The target is a DUF3783 domain-containing protein from Oscillospiraceae. The site on it combines a helix, a neighboring strand and the loops around them, and the binder is a 72-residue miniprotein.

Target sequence: MFMSRKLLLFGFEELPTILAAAAAAGPFGAEVVPVARQDYNKPLAVLAGLDDDPGTVLPFNGGPLGGRMVVLCGLEDQVDRLLPALSQAGIGRDCLKAVLTPHNRTWTAVKLYQELLREHQAMNGR

Starting binder sequence: GPNRVGIKVVVDVEEGDEELRRAYEEVRRAAEEFPPVFAVRLPVDSPDMRREILEFLEEFARQLLEERRRRQ

The predicted pose of the binder on its target:
């Protein structure tokens, strides 16, 4: 049994931004993992390496999410320190953020993104 | 302790891409003296990203060699 700390990146298409995330997450012992669009329909737990990939899910063939998202895995107790570090690295309020939980571990990235986007828009109401 | 700063980069080099492979191998050699603190996977998923990764690897190798020289 092992615990791994990961920061999953979705919609990150520029190398400098990926490296900035890695530098920000490094002090927390987190591996930074950009997720390919073809994998956006896989369960989050599979993407985090917590569950085996059964190989039965067809590659995602939809469009981009529409923005950036990060998922914190194994970092629940570090959120209050990690989020400012990400913001200082240029990964701020324009990037949706979530923690991997027992509730959402079977969700796809697409489902999680849409749920976070709905919540974000509700908080900014008009 | 774990306060040492280091980056372990992982690049999946396509067969036949000798330029990228050599740059990646040079980083691995230059990094042998520096224990890694965290890891990042670099996505070689487009020609533009490949170019950026190649440029990064070349500069990173230079930085690692410079840092090694400072510590002598």
């Amino acid at each position: 049994m092992f615990m791994s700390r990961k920061l999953l990146l979705f919609g990150f298409e520029e190398l400098p931004t990926i490296l900035a995330a890695a530098a920000a997450a490094g002090p927390f012992g987190a591996e930074v993992v950009p997720v390919a669009r073809q994998d956006y329909n896989k369960p989050l737990a599979v993407l985090a390496g917590l569950d085996d990939d059964p190989g039965t899910v067809l590659p995602f063939n939809g469009g981009p999410l529409g923005g950036r998202m990060v998922v914190l895995c194994g970092l629940e107790d570090q959120v209050d320190r990690l989020l400012p570090a990400l913001s200082q690295a240029g990964i701020g309020r324009d990037c949706l953020k979530a923690v991997l939980t027992p509730h959402n571990r079977t969700w796809t990235a697409v489902k999680l993104y849409q749920e976070l986007l709905r919540e974000h828009q509700a908080m900014n109401g008009r | 302790g774990p306060n040492r700063v280091g980056i372990k980069v992982v690049v999946d080099v396509e067969e036949g891409d000798e330029e990228l492979r050599r740059a990646y191998e040079e980083v691995r050699r230059a990094a042998e003296e520096f224990p890694p603190v965290f890891a990042v996977r670099l996505p070689v998923d487009s020609p533009d990203m490949r170019r950026e990764i190649l440029e990064f690897l070349e500069e990173f190798a230079r930085q690692l060699l410079e840092e090694r020289r400072r510590r002598q």

At the start, the binder's second strand pairs with the backbone of target Val32, while its second helix lies against target Leu15 and Leu19. All structures and changes in binding described here are predicted, not measured. Each round modifies the working design, meaning the best binder so far.

## Round 1: positions 52 and 56

The binder takes lysine in place of Glu52 and leucine in place of Phe56, both in its second helix. Glu52 touches target Leu15 and hydrogen-bonds to its backbone, while Phe56 covers target Leu15 and Leu19.

The predicted verdict is that the pair destabilizes binding, so neither change is kept. The variant cannot be placed reliably on the target, leaving the cause open.

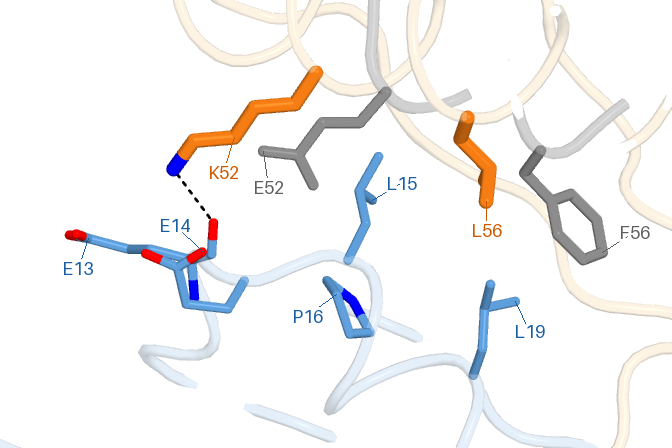
Binder changes Glu52 to lysine and Phe56 to leucine appear near target Leu15 and Leu19, with old side chains gray, new ones orange and target residues blue. Only one of the repeated predictions is pictured each time, with dashes for its possible hydrogen bonds; the discussion ignores those that don't recur across predictions.

## Round 2: positions 49 and 52

Arginine goes in place of Met49, which rests on target Glu13, Glu14 and Leu15, and glutamine in place of Glu52, beside target Leu15.

Computed affinity declines relative to the working design, which stays unchanged. With no trustworthy bound arrangement, neither change can be singled out.

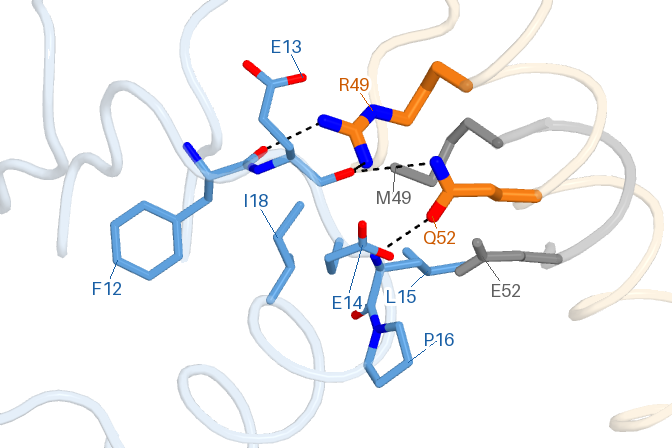
Binder changes Met49 to arginine and Glu52 to glutamine appear near target Glu13, Glu14 and Leu15.

## Round 3: position 38

The second strand takes alanine in place of Phe38, whose ring lies against Ala22, Ala23 and Gly26 of the target helix.

The change is predicted to be highly favorable for binding and is carried forward. Alanine only grazes those residues, and binder Glu52 loses its hydrogen bond to target Leu15. Less contact can be better: the ring probably crowds a helix that needs to sit close.

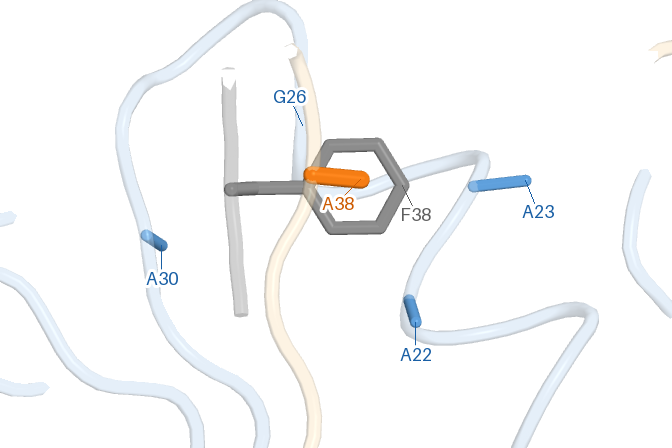
Alanine replaces binder Phe38 beside target Ala22, Ala23 and Gly26.

## Round 4: positions 2 and 38

Arginine goes in place of both Pro2, a loop residue without lasting target contact, and Ala38, which skims the target helix.

Next to the working design, this variant is expected to bind far worse and is dropped. No reliable complex emerges. Crowding at position 38 is plausible, though the changes are not separated.

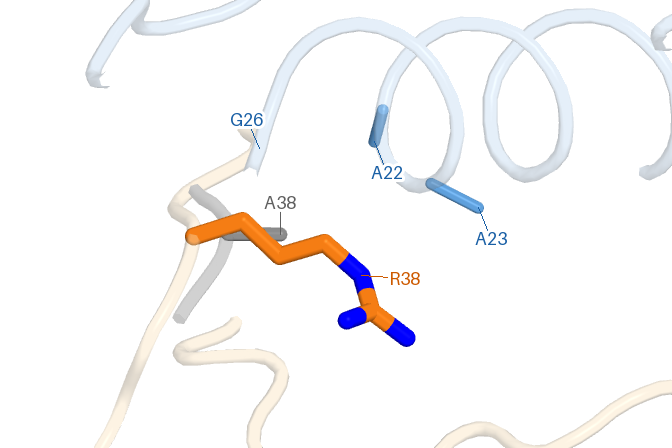
Arginine replaces binder Ala38 beside target Ala22, Ala23 and Gly26.

## Round 5: position 52

Glutamine in place of Glu52 now comes alone. At this stage the glutamate only brushes target Leu15 and Pro16.

The change greatly strengthens predicted binding and joins the working design. Gln52 rests on target Leu15 and hydrogen-bonds to the backbones of Glu13 and Leu15, although binder Arg41, Pro43 and Ile53 lose some packing. A neutral amide can donate hydrogen bonds as well as accept them, and probably suits this acidic target loop better than a negative charge.

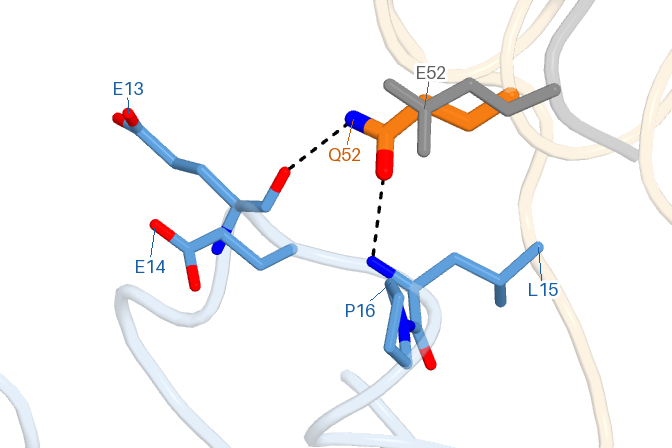
Glutamine replaces binder Glu52 near target Glu13, Glu14 and Leu15.

## Round 6: position 37

A binder loop takes isoleucine in place of Val37, which lightly touches target Gly26 and Pro27.

The modelled grip is about as tight as before, so valine stays. Isoleucine makes the same faint contacts, suggesting that its extra carbon finds little to hold.

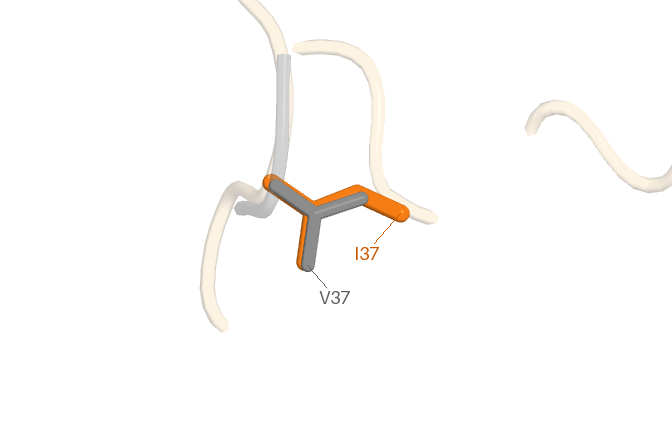
Isoleucine replaces binder Val37, with no target residue near enough to draw.

## Round 7: position 56

Tryptophan goes in place of Phe56, the helix residue covering target Leu15 and Leu19.

The computed verdict is neutral for binding, and phenylalanine remains. The larger ring covers the same leucines, apparently to no net advantage, while binder Arg41 loses its salt bridge to target Glu31.

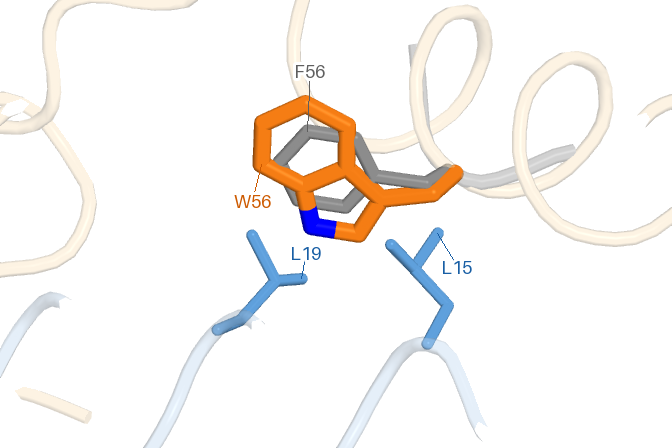
Tryptophan replaces binder Phe56 beside target Leu15 and Leu19.

## Round 8: positions 4 and 7

Tyrosine goes in place of Arg4, in a loop, and leucine in place of Ile7, in the first strand. Both old residues graze target Leu19, and Ile7 also brushes target Ala23.

Predicted affinity improves over the working design, and both changes are kept. Tyr4 settles against target Leu19, Leu7 skims target Leu19 and Ala22, and binder Met49 and Ile53 regain packing on target Leu15. Better burial of the target's leucines may explain the gain, but neither change can be credited alone.

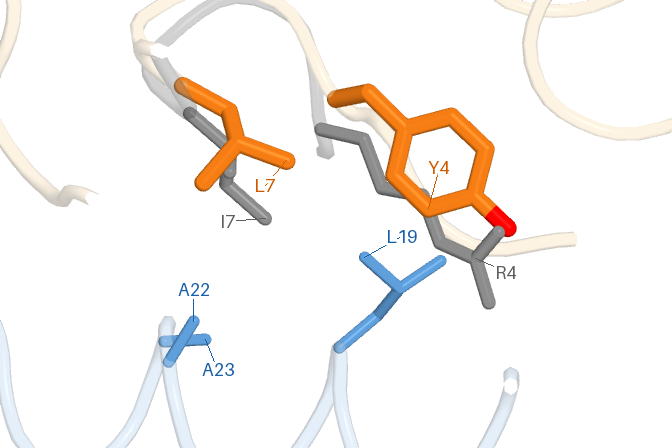
Binder changes Arg4 to tyrosine and Ile7 to leucine appear near target Leu19, Ala22 and Ala23.

## Round 9: position 43

The loop after the second strand takes tyrosine in place of Pro43, which leans on target Pro34.

The change is predicted to be neutral and is not kept. Tyrosine contacts target Pro34, Val35 and Ala36, hydrogen-bonding to the backbones of the latter two. Binder Met49 slips off target Leu15, however, which may offset these additions.

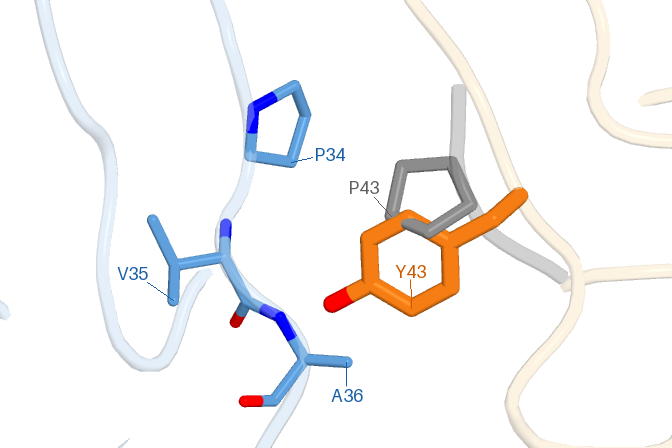
Tyrosine replaces binder Pro43 beside target Pro34, Val35 and Ala36.

## Round 10: position 38

Threonine goes in place of Ala38, which just reaches target Ala22, Ala23 and Gly26.

Compared with the working design, the variant is expected to bind far worse, so alanine stays. Threonine presses on target Ala22 and hydrogen-bonds to its backbone, but binder Ala39 loses its packing on target Glu31. Even this modest, branched side chain seems too bulky here.

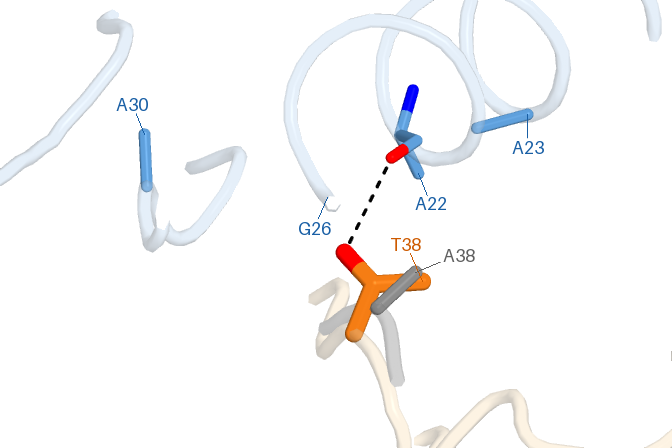
Threonine replaces binder Ala38 beside target Ala22, Ala23 and Gly26.

## Round 11: positions 41 and 53

Phenylalanine goes in place of Arg41, whose backbone pairs with target Val32, and glutamine in place of Ile53, which touches target Leu15.

Together they weaken predicted binding and are dropped. Both contacts persist, and Phe41 adds packing on target Val33. The cost may come from losing a positive charge near target Glu31, or from setting a polar group against a leucine.

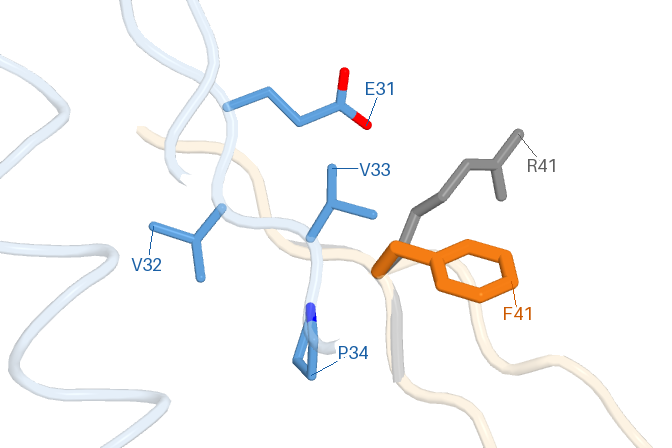
Phenylalanine replaces binder Arg41 near target Glu31, Val32 and Val33.

## Round 12: position 34

The binder takes tyrosine in place of Phe34, a loop residue with no persistent target contact.

The predicted grip is essentially no tighter or looser, and phenylalanine stays. Tyrosine does not engage the target either, so its hydroxyl presumably has little to offer.

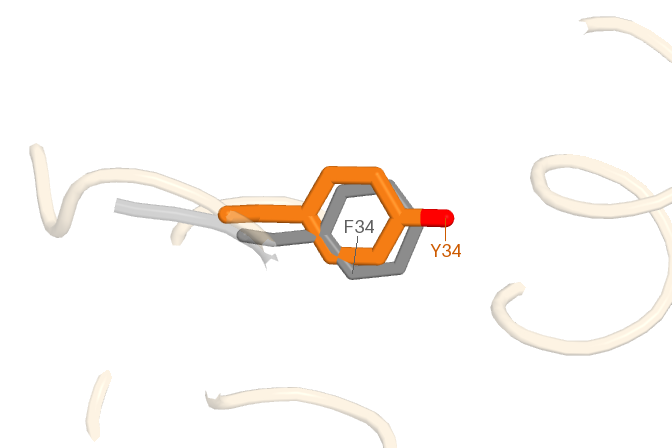
Tyrosine replaces binder Phe34, with no target residue in drawing range.

## Round 13: position 39

Tyrosine goes in place of Ala39, a strand residue that touches target Glu31 and pairs with the backbone of target Val32.

The modelled verdict is neutral, leaving the working design unchanged. Tyrosine keeps both interactions and reaches target Met3, apparently with little net benefit.

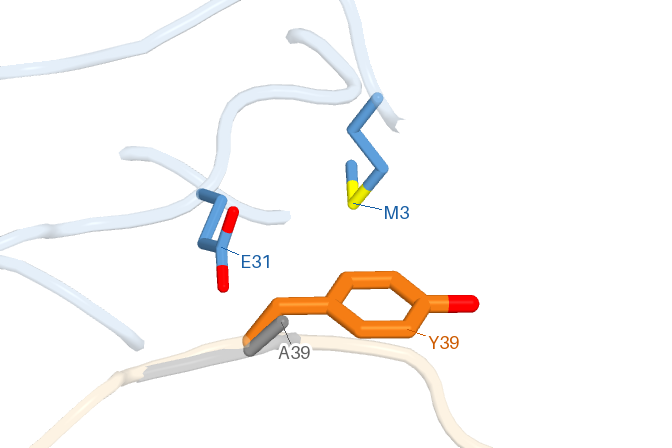
Tyrosine replaces binder Ala39 near target Met3 and Glu31.

## Round 14: position 39

Leucine now goes in place of Ala39, opposite target Glu31 and Val32.

Computed affinity declines, so alanine is retained. Leucine has the same partners as alanine, and the contacts do not explain the loss. Size alone is an unlikely cause, since tyrosine is tolerated.

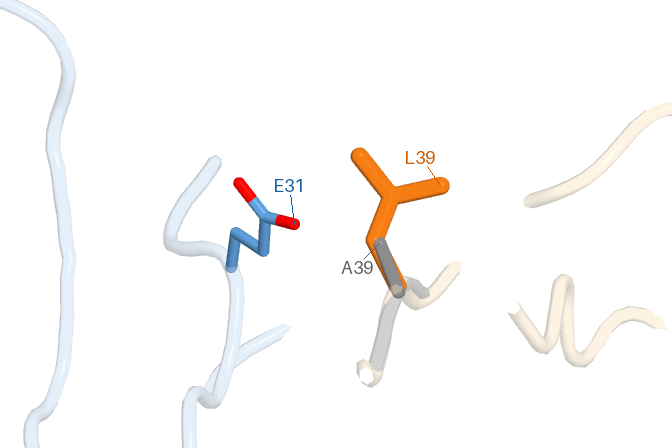
Leucine replaces binder Ala39 beside target Glu31.

## Round 15: positions 42 and 52

Phenylalanine goes in place of Leu42 and arginine in place of Gln52. Both old residues touch target Leu15, and Gln52 bonds to the backbones of target Glu13 and Leu15.

The pair is predicted to be strongly unfavorable and is discarded. Phe42 spreads across target Leu15, Ile18 and Pro34, while Arg52 keeps only the Glu13 bond. Binder Val40, Pro43 and Met49 lose contacts, and binder Asp45 approaches the like-charged target Asp39. The larger side chains may shift the whole binder, though their separate effects are unknown.

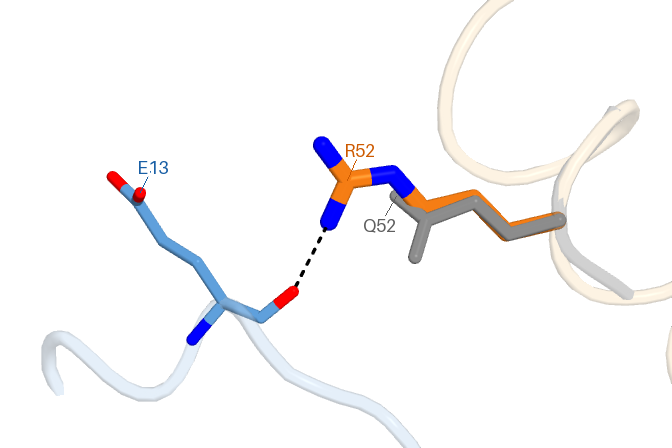
Arginine replaces binder Gln52 near target Glu13, with the old binder overlaid on the new pose.

## Round 16: positions 4 and 49

Leucine goes in place of Tyr4, which rests on target Leu19, and tyrosine in place of Met49, which contacts target Glu13 and Leu15.

Next to the working design, the variant is expected to bind much worse and is set aside. Leu4 merely brushes target Ala23, Tyr49 lies on target Leu15 and Ile18, and binder Ile53 leaves Leu15. Poorer coverage of the target's leucines is a likely cause, and either change could contribute.

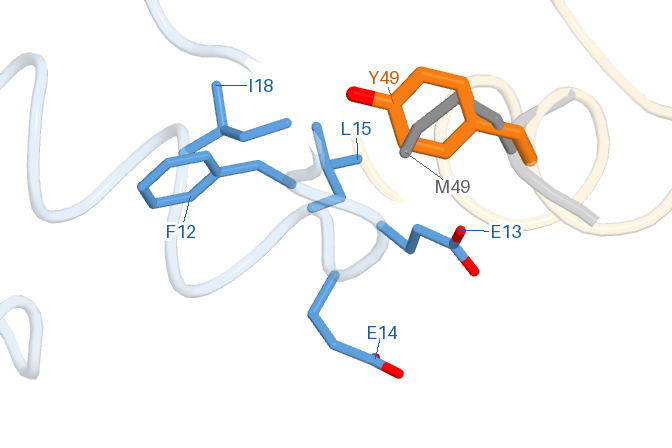
Tyrosine replaces binder Met49 near target Glu13, Leu15 and Ile18.

## Round 17: position 44

Proline goes in place of Val44, a loop residue without steady contact with the target.

This leaves predicted binding about as it is, and valine stays. Proline also stays clear of the target, and binder Ile53 loses its packing on target Leu15 at no evident cost.

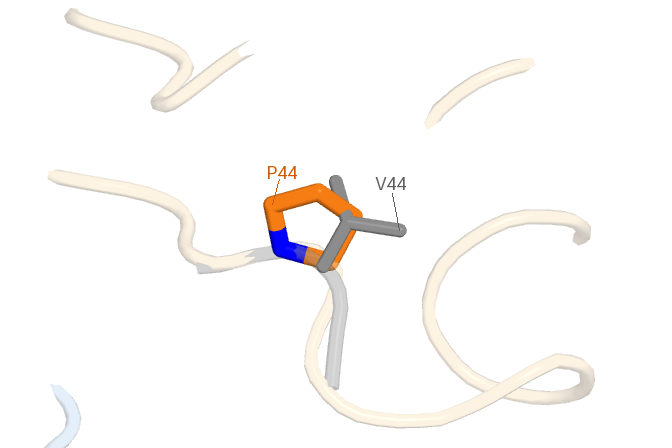
Proline replaces binder Val44, with no target residue close enough to show.

## What the target wants

The best design overall comes from round 8. It carries Tyr4, Leu7, Ala38 and Gln52, and is predicted to bind far better than the start, with a confidently modelled interface.

Final binder sequence: GPNYVGLKVVVDVEEGDEELRRAYEEVRRAAEEFPPVAAVRLPVDSPDMRRQILEFLEEFARQLLEERRRRQ

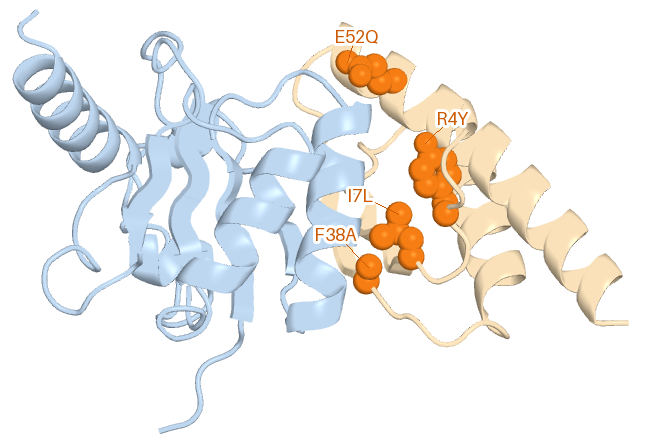
The final complex shows the target in pale blue and the binder in pale orange, with side chains that differ from the start as orange spheres.

The predictions favor a binder strand that pairs with target Val32 through the backbones of Ala39 and Arg41, with binder Val40 against target Ala22 and Val32. Hydrophobic side chains at binder positions 42, 49, 53 and 56 surround target Leu15, and aromatic rings at 4 and 56 cover target Leu19. The clearest individual preferences are a very small side chain, alanine, at position 38 and a neutral amide, glutamine, at 52.

The predictions disfavor bulk at binder position 38, a negative charge at 52 and leucine at 39. Positive charges at 49 or 52, rings at 42 or 49 and glutamine at 53 also fare poorly, though only tested alongside other changes. Extra contacts alone do not ensure better predicted binding: this target appears to reward a close, uncrowded fit.